Client: A leucine sits exposed on one of this target's helices, with basic residues close by. The protein is a Toll/interleukin-1 receptor domain-containing protein from Polyangium, possibly just one domain of it, and the design is a 74-residue minibinder.

Target: MNAPLDIFISYSHTDEAYRVELEKHLSLLRRSGAIRSWHDRQIGAGDEWKRAIDGNLNQAAIILLLVSADFVASEYCYDIELKRAMERRAAGEAVVIPIILRQCDGWQNTPFGAVQALPRDGKPIKSWADPDEAWTDVARGIRRVVEKLRAP

Starting design: NINEERLDKIVDQAVEALRKYGRTGTYSYKFEDQFAYNMVKADEAIDTDPEKFEKYLKEMEKLLKEYRDYYESQ

The two are predicted to dock like this:
């Protein structure tokens, strides 16, 4: 059994509920030792070290971007975390996976606009009749990336 | 509560099976997808809808049995 692959989740705090749902659907992967997940969380008003680039963002094998209008509008997520994620992707250090939460303007002009997104066909989570089916599709895509990264 | 224990037990058994039979291959990925979906649904129903909880828990048990049978048969 290989060591778990580190996954970093970049998201706007406004989308916390989506991040929580994602984590539920990654639970089997995490409990079975395939992945270890981290996310940027602001803990309180005086905790300025949480605004710096997270060490896990710099080391993770997989970077998940929870895309929404709030993500794109967030200076920290869009201008800081996304920039670092795409630098690591360009260097071949990490796989970047956009997860489309809701339809949002301007994302086609982002650095990740050409990266294949989840759920399938880039259909936003919010547009699925059953959100748990959407998250299951997301987890399937992530598992395929994990398999590819672990292949001999 | 007993239903939380039942859910935890079947999830632990699924984890054990995944560790034992490997995590690669199309069949293992189908099992993981289907099991994880039912696991989340069971957790959502555990305190609010006993009939749905039983439905999803039974599906998890069926999936795990089929997974073990696939790798342990012949």
């Amino acid at each position: 059994m290989n060591a778990p692959l580190d996954i970093f989740i970049s998201y706007s705090h406004t989308d916390e509920a989506y991040r929580v749902e994602l984590e539920k659907h990654l639970s089997l992967l995490r409990r079975s030792g395939a992945i270890r997940s981290w996310h940027d969380r602001q803990i309180g008003a005086g905790d300025e070290w949480k605004r710096a680039i997270d060490g896990n963002l710099n080391q993770a094998a997989i970077i998940l971007l929870l895309v929404s209008a709030d993500f794109v509008a967030s200076e920290y997520c869009y201008d800081i975390e996304l920039k670092r994620a795409m630098e690591r992707r360009a260097a071949g250090e990490a796989v970047v996976i956009p997860i489309i939460l809701r339809q949002c303007d301007g994302w086609q002009n982002t650095p990740f606009g050409a990266v294949q997104a989840l759920p399938r066909d880039g259909k936003p989570i919010k547009s699925w009749a059953d959100p748990d089916e959407a998250w299951t599709d997301v987890a399937r895509g992530i598992r395929r990336v994990v398999e590819k990264l672990r292949a001999p | 509560n007993i239903n939380e224990e039942r859910l935890d037990k079947i999830v632990d058994q699924a984890v054990e099976a995944l560790r034992k039979y490997g995590r690669t291959g199309t069949y293992s990925y189908k099992f993981e997808d289907q099991f994880a979906y039912n696991m989340v649904k069971a957790d959502e129903a555990i305190d609010t809808d006993p009939e749905k909880f039983e439905k999803y828990l039974k599906e998890m048990e069926k999936l795990l049995k089929e997974y073990r049978d696939y790798y342990e048969s012949q």

How do they fit together?

Consultant: Every structure and verdict here reflects a prediction of the interface, with no laboratory measurement behind it. That leucine is target L28, contacted by binder L18, E32 and F35. The binder's first helix lies against target R31 and S32, while its second runs from target R140, R143 and E147 across to K24, H25, D130 and D132. Each round changes binder residues and is compared with the reference, meaning the best design so far.

Client: What do T24E and Y29E do to the starting design?

Consultant: The pair ranks far better and becomes the reference. Binder Y29 packs against target R143 and E147, whereas glutamate there lies against R140 and forms a salt bridge with R144. An acid plausibly suits this arginine cluster, despite target E147 nearby. Binder loop position 24 goes from grazing E147 to no stable contact, and binder D8 gains a salt bridge with target R31. The round cannot separate the two substitutions.

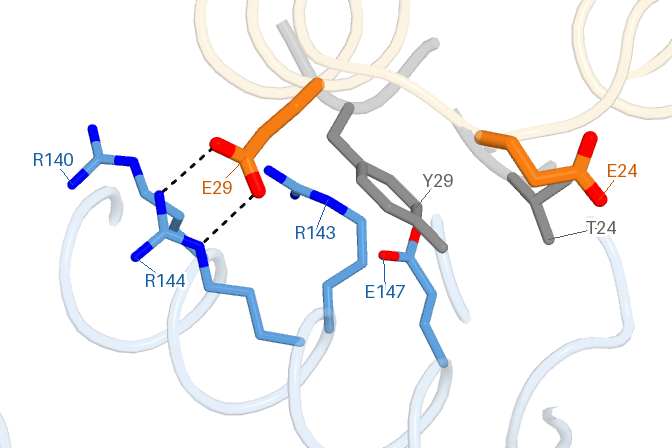
Binder Y29E and T24E near target R140, R143, R144 and E147, with old side chains gray, new ones orange and target residues blue. These views use one predicted model apiece and draw its polar contacts as dashes; a bond that most other predictions lack is treated as absent in the text.

Client: How about L18Y with M39Y?

Consultant: They are predicted to weaken binding greatly. In the reference, binder L18 and M39 both rest on target L28, but with the tyrosines no reliable bound arrangement emerges. Bulky rings may not fit around the leucine, though there are no new contacts to check that against.

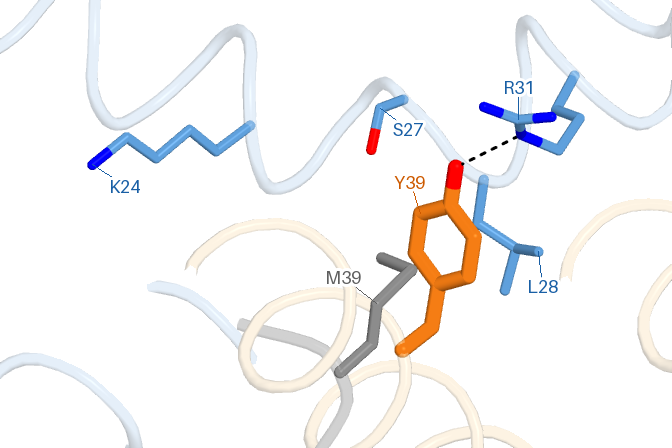
Binder M39Y with target K24, S27, L28 and R31.

Client: And E44R with D47L?

Consultant: This is predicted to be advantageous, so both are carried forward. Binder E44 sits near two like charges, target E21 and D132, and arginine makes salt bridges with both, although it approaches target K24. Turning repulsion into attraction is the likely explanation, since binder loop position 47 has no lasting contact as either residue. Elsewhere, binder R19 picks up target M1, and binder D8 loses its salt bridge.

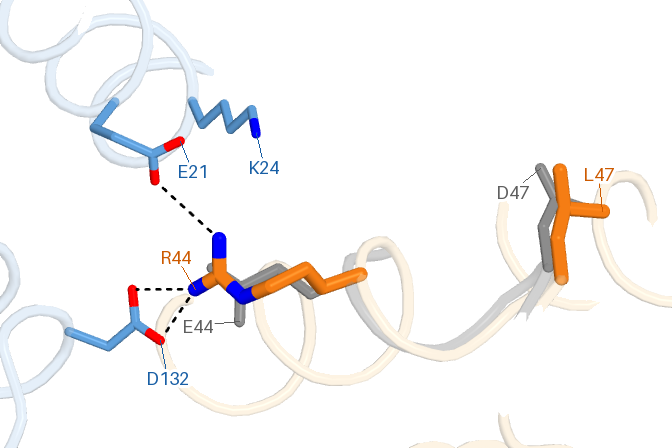
Binder E44R and D47L, shown with target E21, K24 and D132.

Client: What happens with E29Y and V40Q?

Consultant: The design ranks far worse. Tyrosine at binder position 29 lies on target R143, giving up the R140 contact and the R144 salt bridge. Binder Q40 packs on target K24 and H25 as valine does, and adds a hydrogen bond to the K24 backbone, which does not rescue the pair.

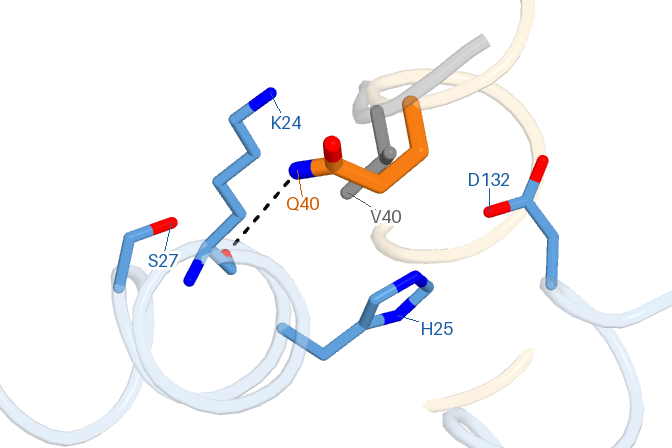
Binder V40Q beside target K24, H25, S27 and D132.

Client: Suppose E29Y comes with V40I instead?

Consultant: That too is computed to be strongly unfavorable. Binder I40 keeps valine's contacts, while binder Y29 touches target R144 and E147 without a salt bridge. Losing the glutamate is common to both rounds and is the likeliest cause, although both also enlarge position 40.

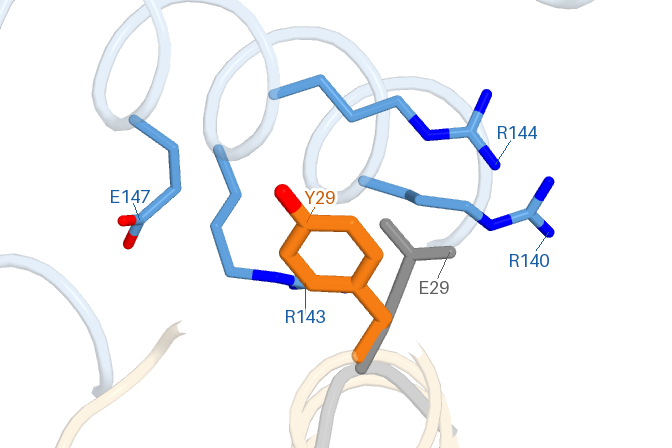
Binder E29Y among target R140, R143, R144 and E147.

Client: Where do D8E and A45V leave things?

Consultant: They rank better, and this becomes the reference. Binder position 8 only brushes target R31 with either acid, position 45 has no consistent contact before or after, and binder R19 loses target M1. The contacts do not explain the gain.

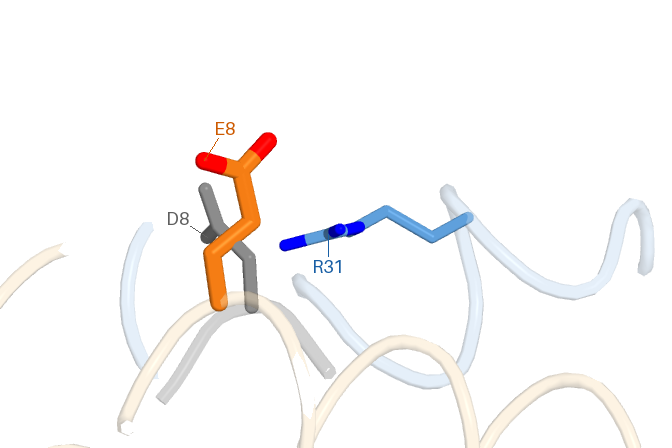
Binder D8E near target R31.

Client: What about A14G and E32Q?

Consultant: They are predicted to be tolerated, with no real gain, so the reference stays. Binder position 14 is off the interface either way. Binder Q32 loses glutamate's salt bridge with target R143 but still packs there, and also reaches target L28, which binder M39 leaves. Around target S32, binder L18 gains contact, and binder R23 shifts its hydrogen bond to the backbone, replacing that of binder R19.

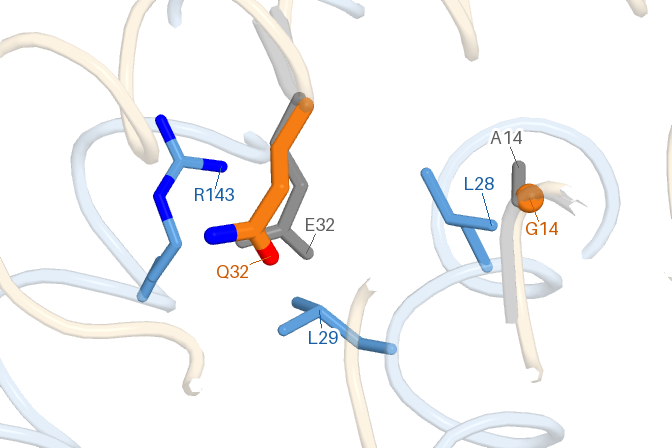
Binder E32Q and A14G, with target L28, L29 and R143.

Client: And E32Q alongside P50S?

Consultant: The ranking is essentially unchanged. Binder position 50, in the third helix, makes no stable contact as proline or serine. Binder Q32 again packs on target L28 and R143, this time hydrogen bonding to the arginine. A neutral amide seems able to stand in for the acid here.

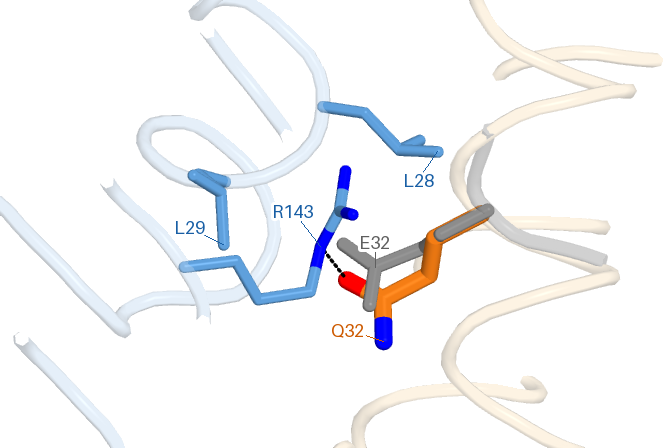
Binder E32Q next to target L28, L29 and R143.

Client: How do V11I and A14G fare?

Consultant: They are predicted to be harmless but no help. Isoleucine at binder position 11 leans on target R31 just as valine does, and position 14 still makes no steady contact. The extra carbon appears to add little.

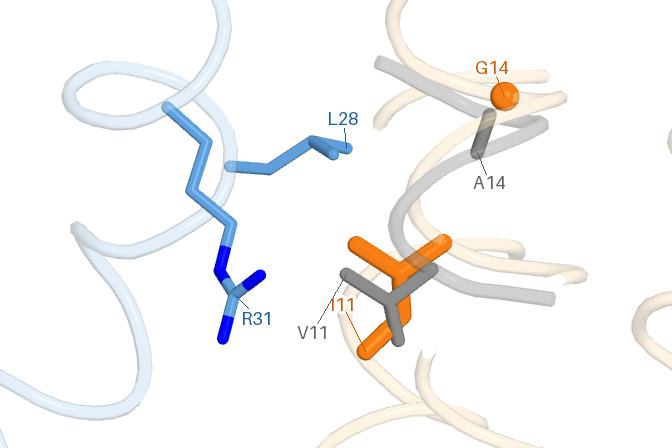
Binder V11I and A14G, shown with target L28 and R31.

Client: What comes of R23L with R44Y?

Consultant: Binding is predicted to weaken. Binder R23 hydrogen bonds to target S32, whereas leucine only skims that area, and binder V15 and R19 lose contacts with S32 too. Binder Y44 hydrogen bonds to target E21 but cannot reproduce arginine's salt bridges with E21 and D132. Either change could contribute, though the lost charge fits the earlier result with E44R.

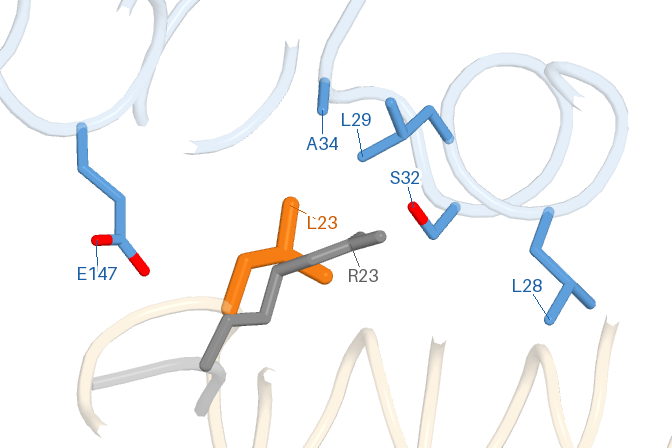
Binder R23L near target L28, L29, S32, A34 and E147.

Client: What if R23S is combined with E32Q?

Consultant: That ranks about level with the reference. Binder S23 drops the hydrogen bond to target S32 and just grazes E147, while binder Q32 again swaps the R143 salt bridge for a hydrogen bond. Binder R19 also leaves target S32. The loop arginine therefore looks dispensable, which points toward position 44 in the previous round.

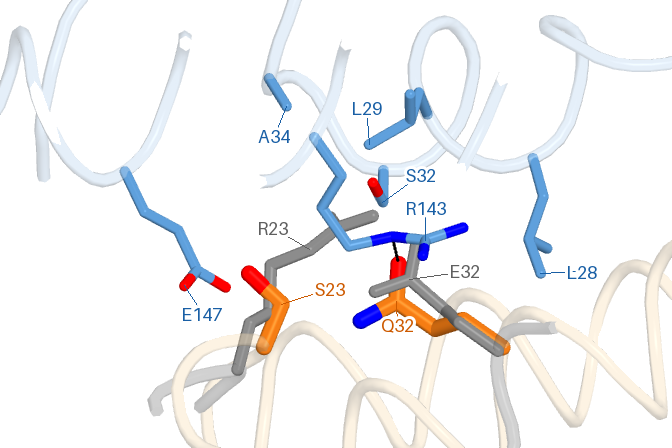
Binder E32Q and R23S, with target L28, S32, R143 and E147.

Client: And D12E with E32Q?

Consultant: The computed effect is neutral. Either acid at binder position 12 makes only glancing contact with target R31, so the extra length finds no firmer partner. Binder Q32 once more packs on target L28 and hydrogen bonds to R143.

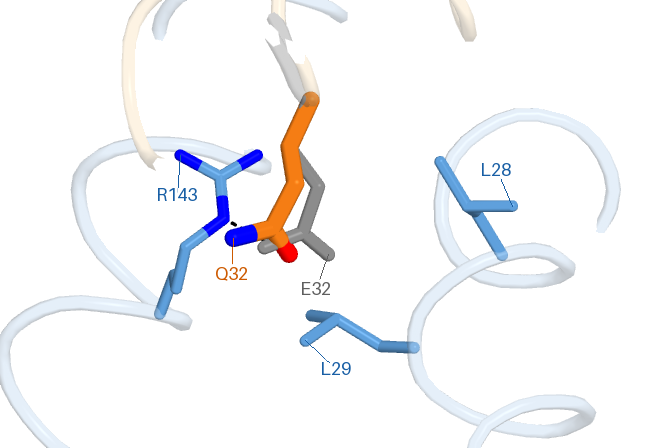
Binder E32Q with target L28, L29 and R143.

Client: How does R19V with E29R turn out?

Consultant: It is predicted to be harmful. Binder V19 touches target M1 and S32 but loses arginine's hydrogen bonds to the backbone of R31 and S32. Binder R29 forms a salt bridge with target E147 and abandons R140 and R144. A positive charge probably suits this largely basic patch less well, even with an acidic partner available.

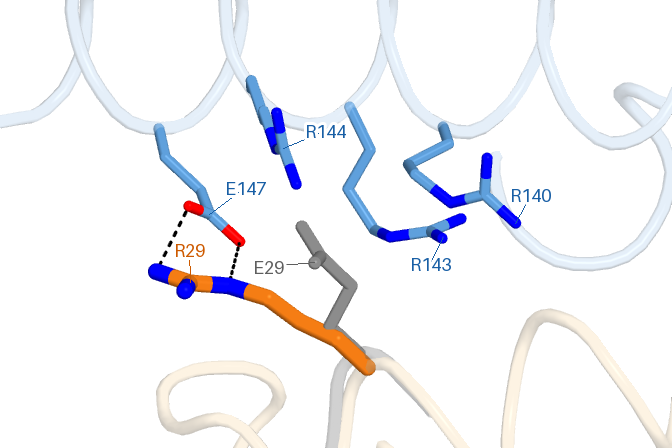
Binder E29R among target R140, R143, R144 and E147.

Client: What about V11I with R19G?

Consultant: The rank hardly moves. Binder I11 keeps the contact with target R31, while glycine removes position 19 from the interface, and binder F35 and M39 slip off target L28. The hydrogen bonds of binder R19 seem expendable, making E29R the stronger suspect in the previous round.

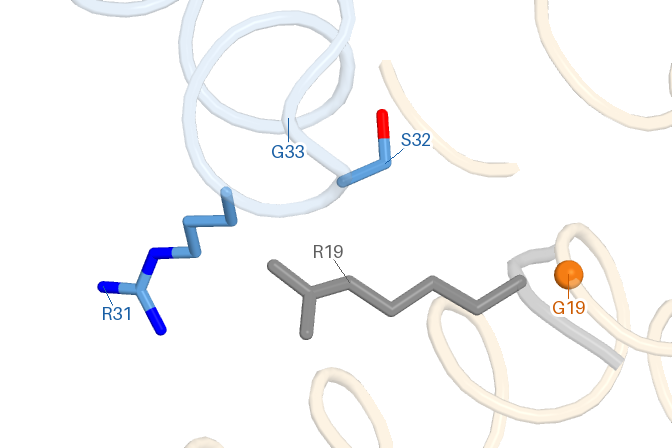
Binder R19G beside target R31, S32 and G33.

Client: What do E32S and Y37H bring?

Consultant: They are predicted to be severely damaging. Serine at binder position 32 still touches target R143 but has no salt bridge, nor the hydrogen bond that glutamine usually offers. Binder H37 keeps tyrosine's packing on target D132 and E133, but hydrogen bonds to T136 instead of D130. Both new side chains may be too short, and their effects cannot be separated.

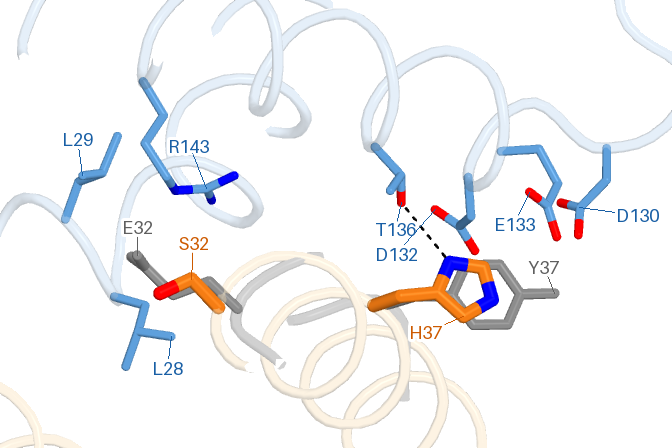
Binder Y37H and E32S, with target L28, D130, D132, E133, T136 and R143.

Client: And V15E with F35I?

Consultant: These rank far below the reference. Binder V15 packs on target R31 and S32, while glutamate keeps only S32, and binder R19 and R23 lose their hold on that serine. Binder I35 still meets target L28, but without phenylalanine's broad ring. A charge at a nonpolar contact, reduced cover of the leucine, or both could be responsible.

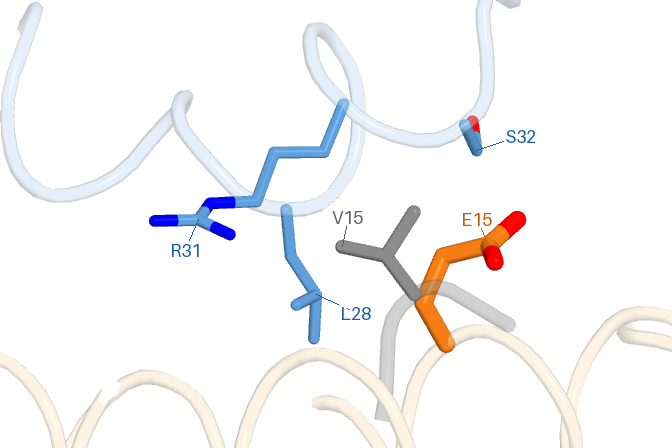
Binder V15E near target L28, R31 and S32.

Client: How about R23K with M39V?

Consultant: The pair is computed to be highly unfavorable. Binder K23 loses the hydrogen bond to target S32, binder V39 does not reach target L28, and binder Y37 leaves target E133. Since serine is tolerated at position 23, the short, branched valine is the likelier cause. However, M39 also loses that contact in some neutral rounds, so the contacts are an incomplete explanation.

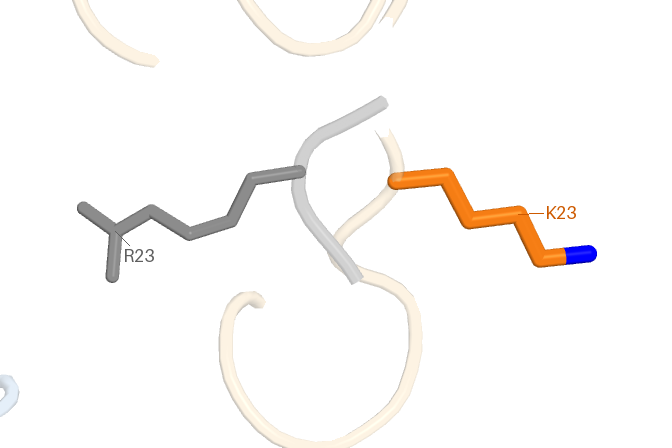
Binder R23K, with the old binder laid onto the new pose and no target residue close enough to draw.

Client: Which design ranks best overall?

Consultant: The one carrying D8E, T24E, Y29E, E44R, A45V and D47L. It ranks far better than the start, and its interface is confidently predicted.

Final design: NINEERLEKIVDQAVEALRKYGREGTYSEKFEDQFAYNMVKADRVILTDPEKFEKYLKEMEKLLKEYRDYYESQ

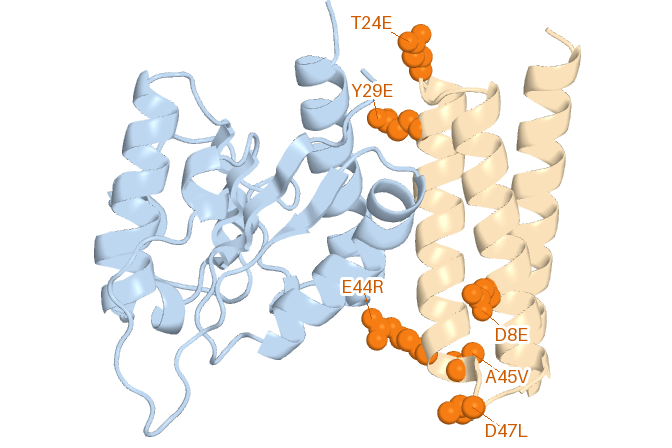
The whole final complex, with the target pale blue, the binder pale orange and side chains that differ from the start as orange spheres.

Client: So what does this target want from a binder?

Consultant: The predictions favor matched charges on either side of a nonpolar center. Toward the target's arginines, they favor glutamate at binder position 29 for R144, and glutamate or glutamine at 32 for R143. Toward target E21 and D132, they favor arginine at binder position 44. Binder D33 and K41 fit the same pattern, pairing with target R140 and R143 and with D130 and D132 respectively, though neither is varied.

In the center, the favored design keeps binder L18, F35 and M39 around target L28, V15 against R31 and S32, V40 on K24 and H25, and Y37 reaching D130. Binder positions 11, 12, 14, 19 and 50 look more forgiving, and 23 accepts serine.

The predictions argue against tyrosine or arginine at binder position 29, losing the positive charge at 44, tyrosines at 18 and 39, a charge at 15, and shorter side chains at 32, 35, 37 or 39. Because the substitutions come in pairs, each of these preferences remains an inference.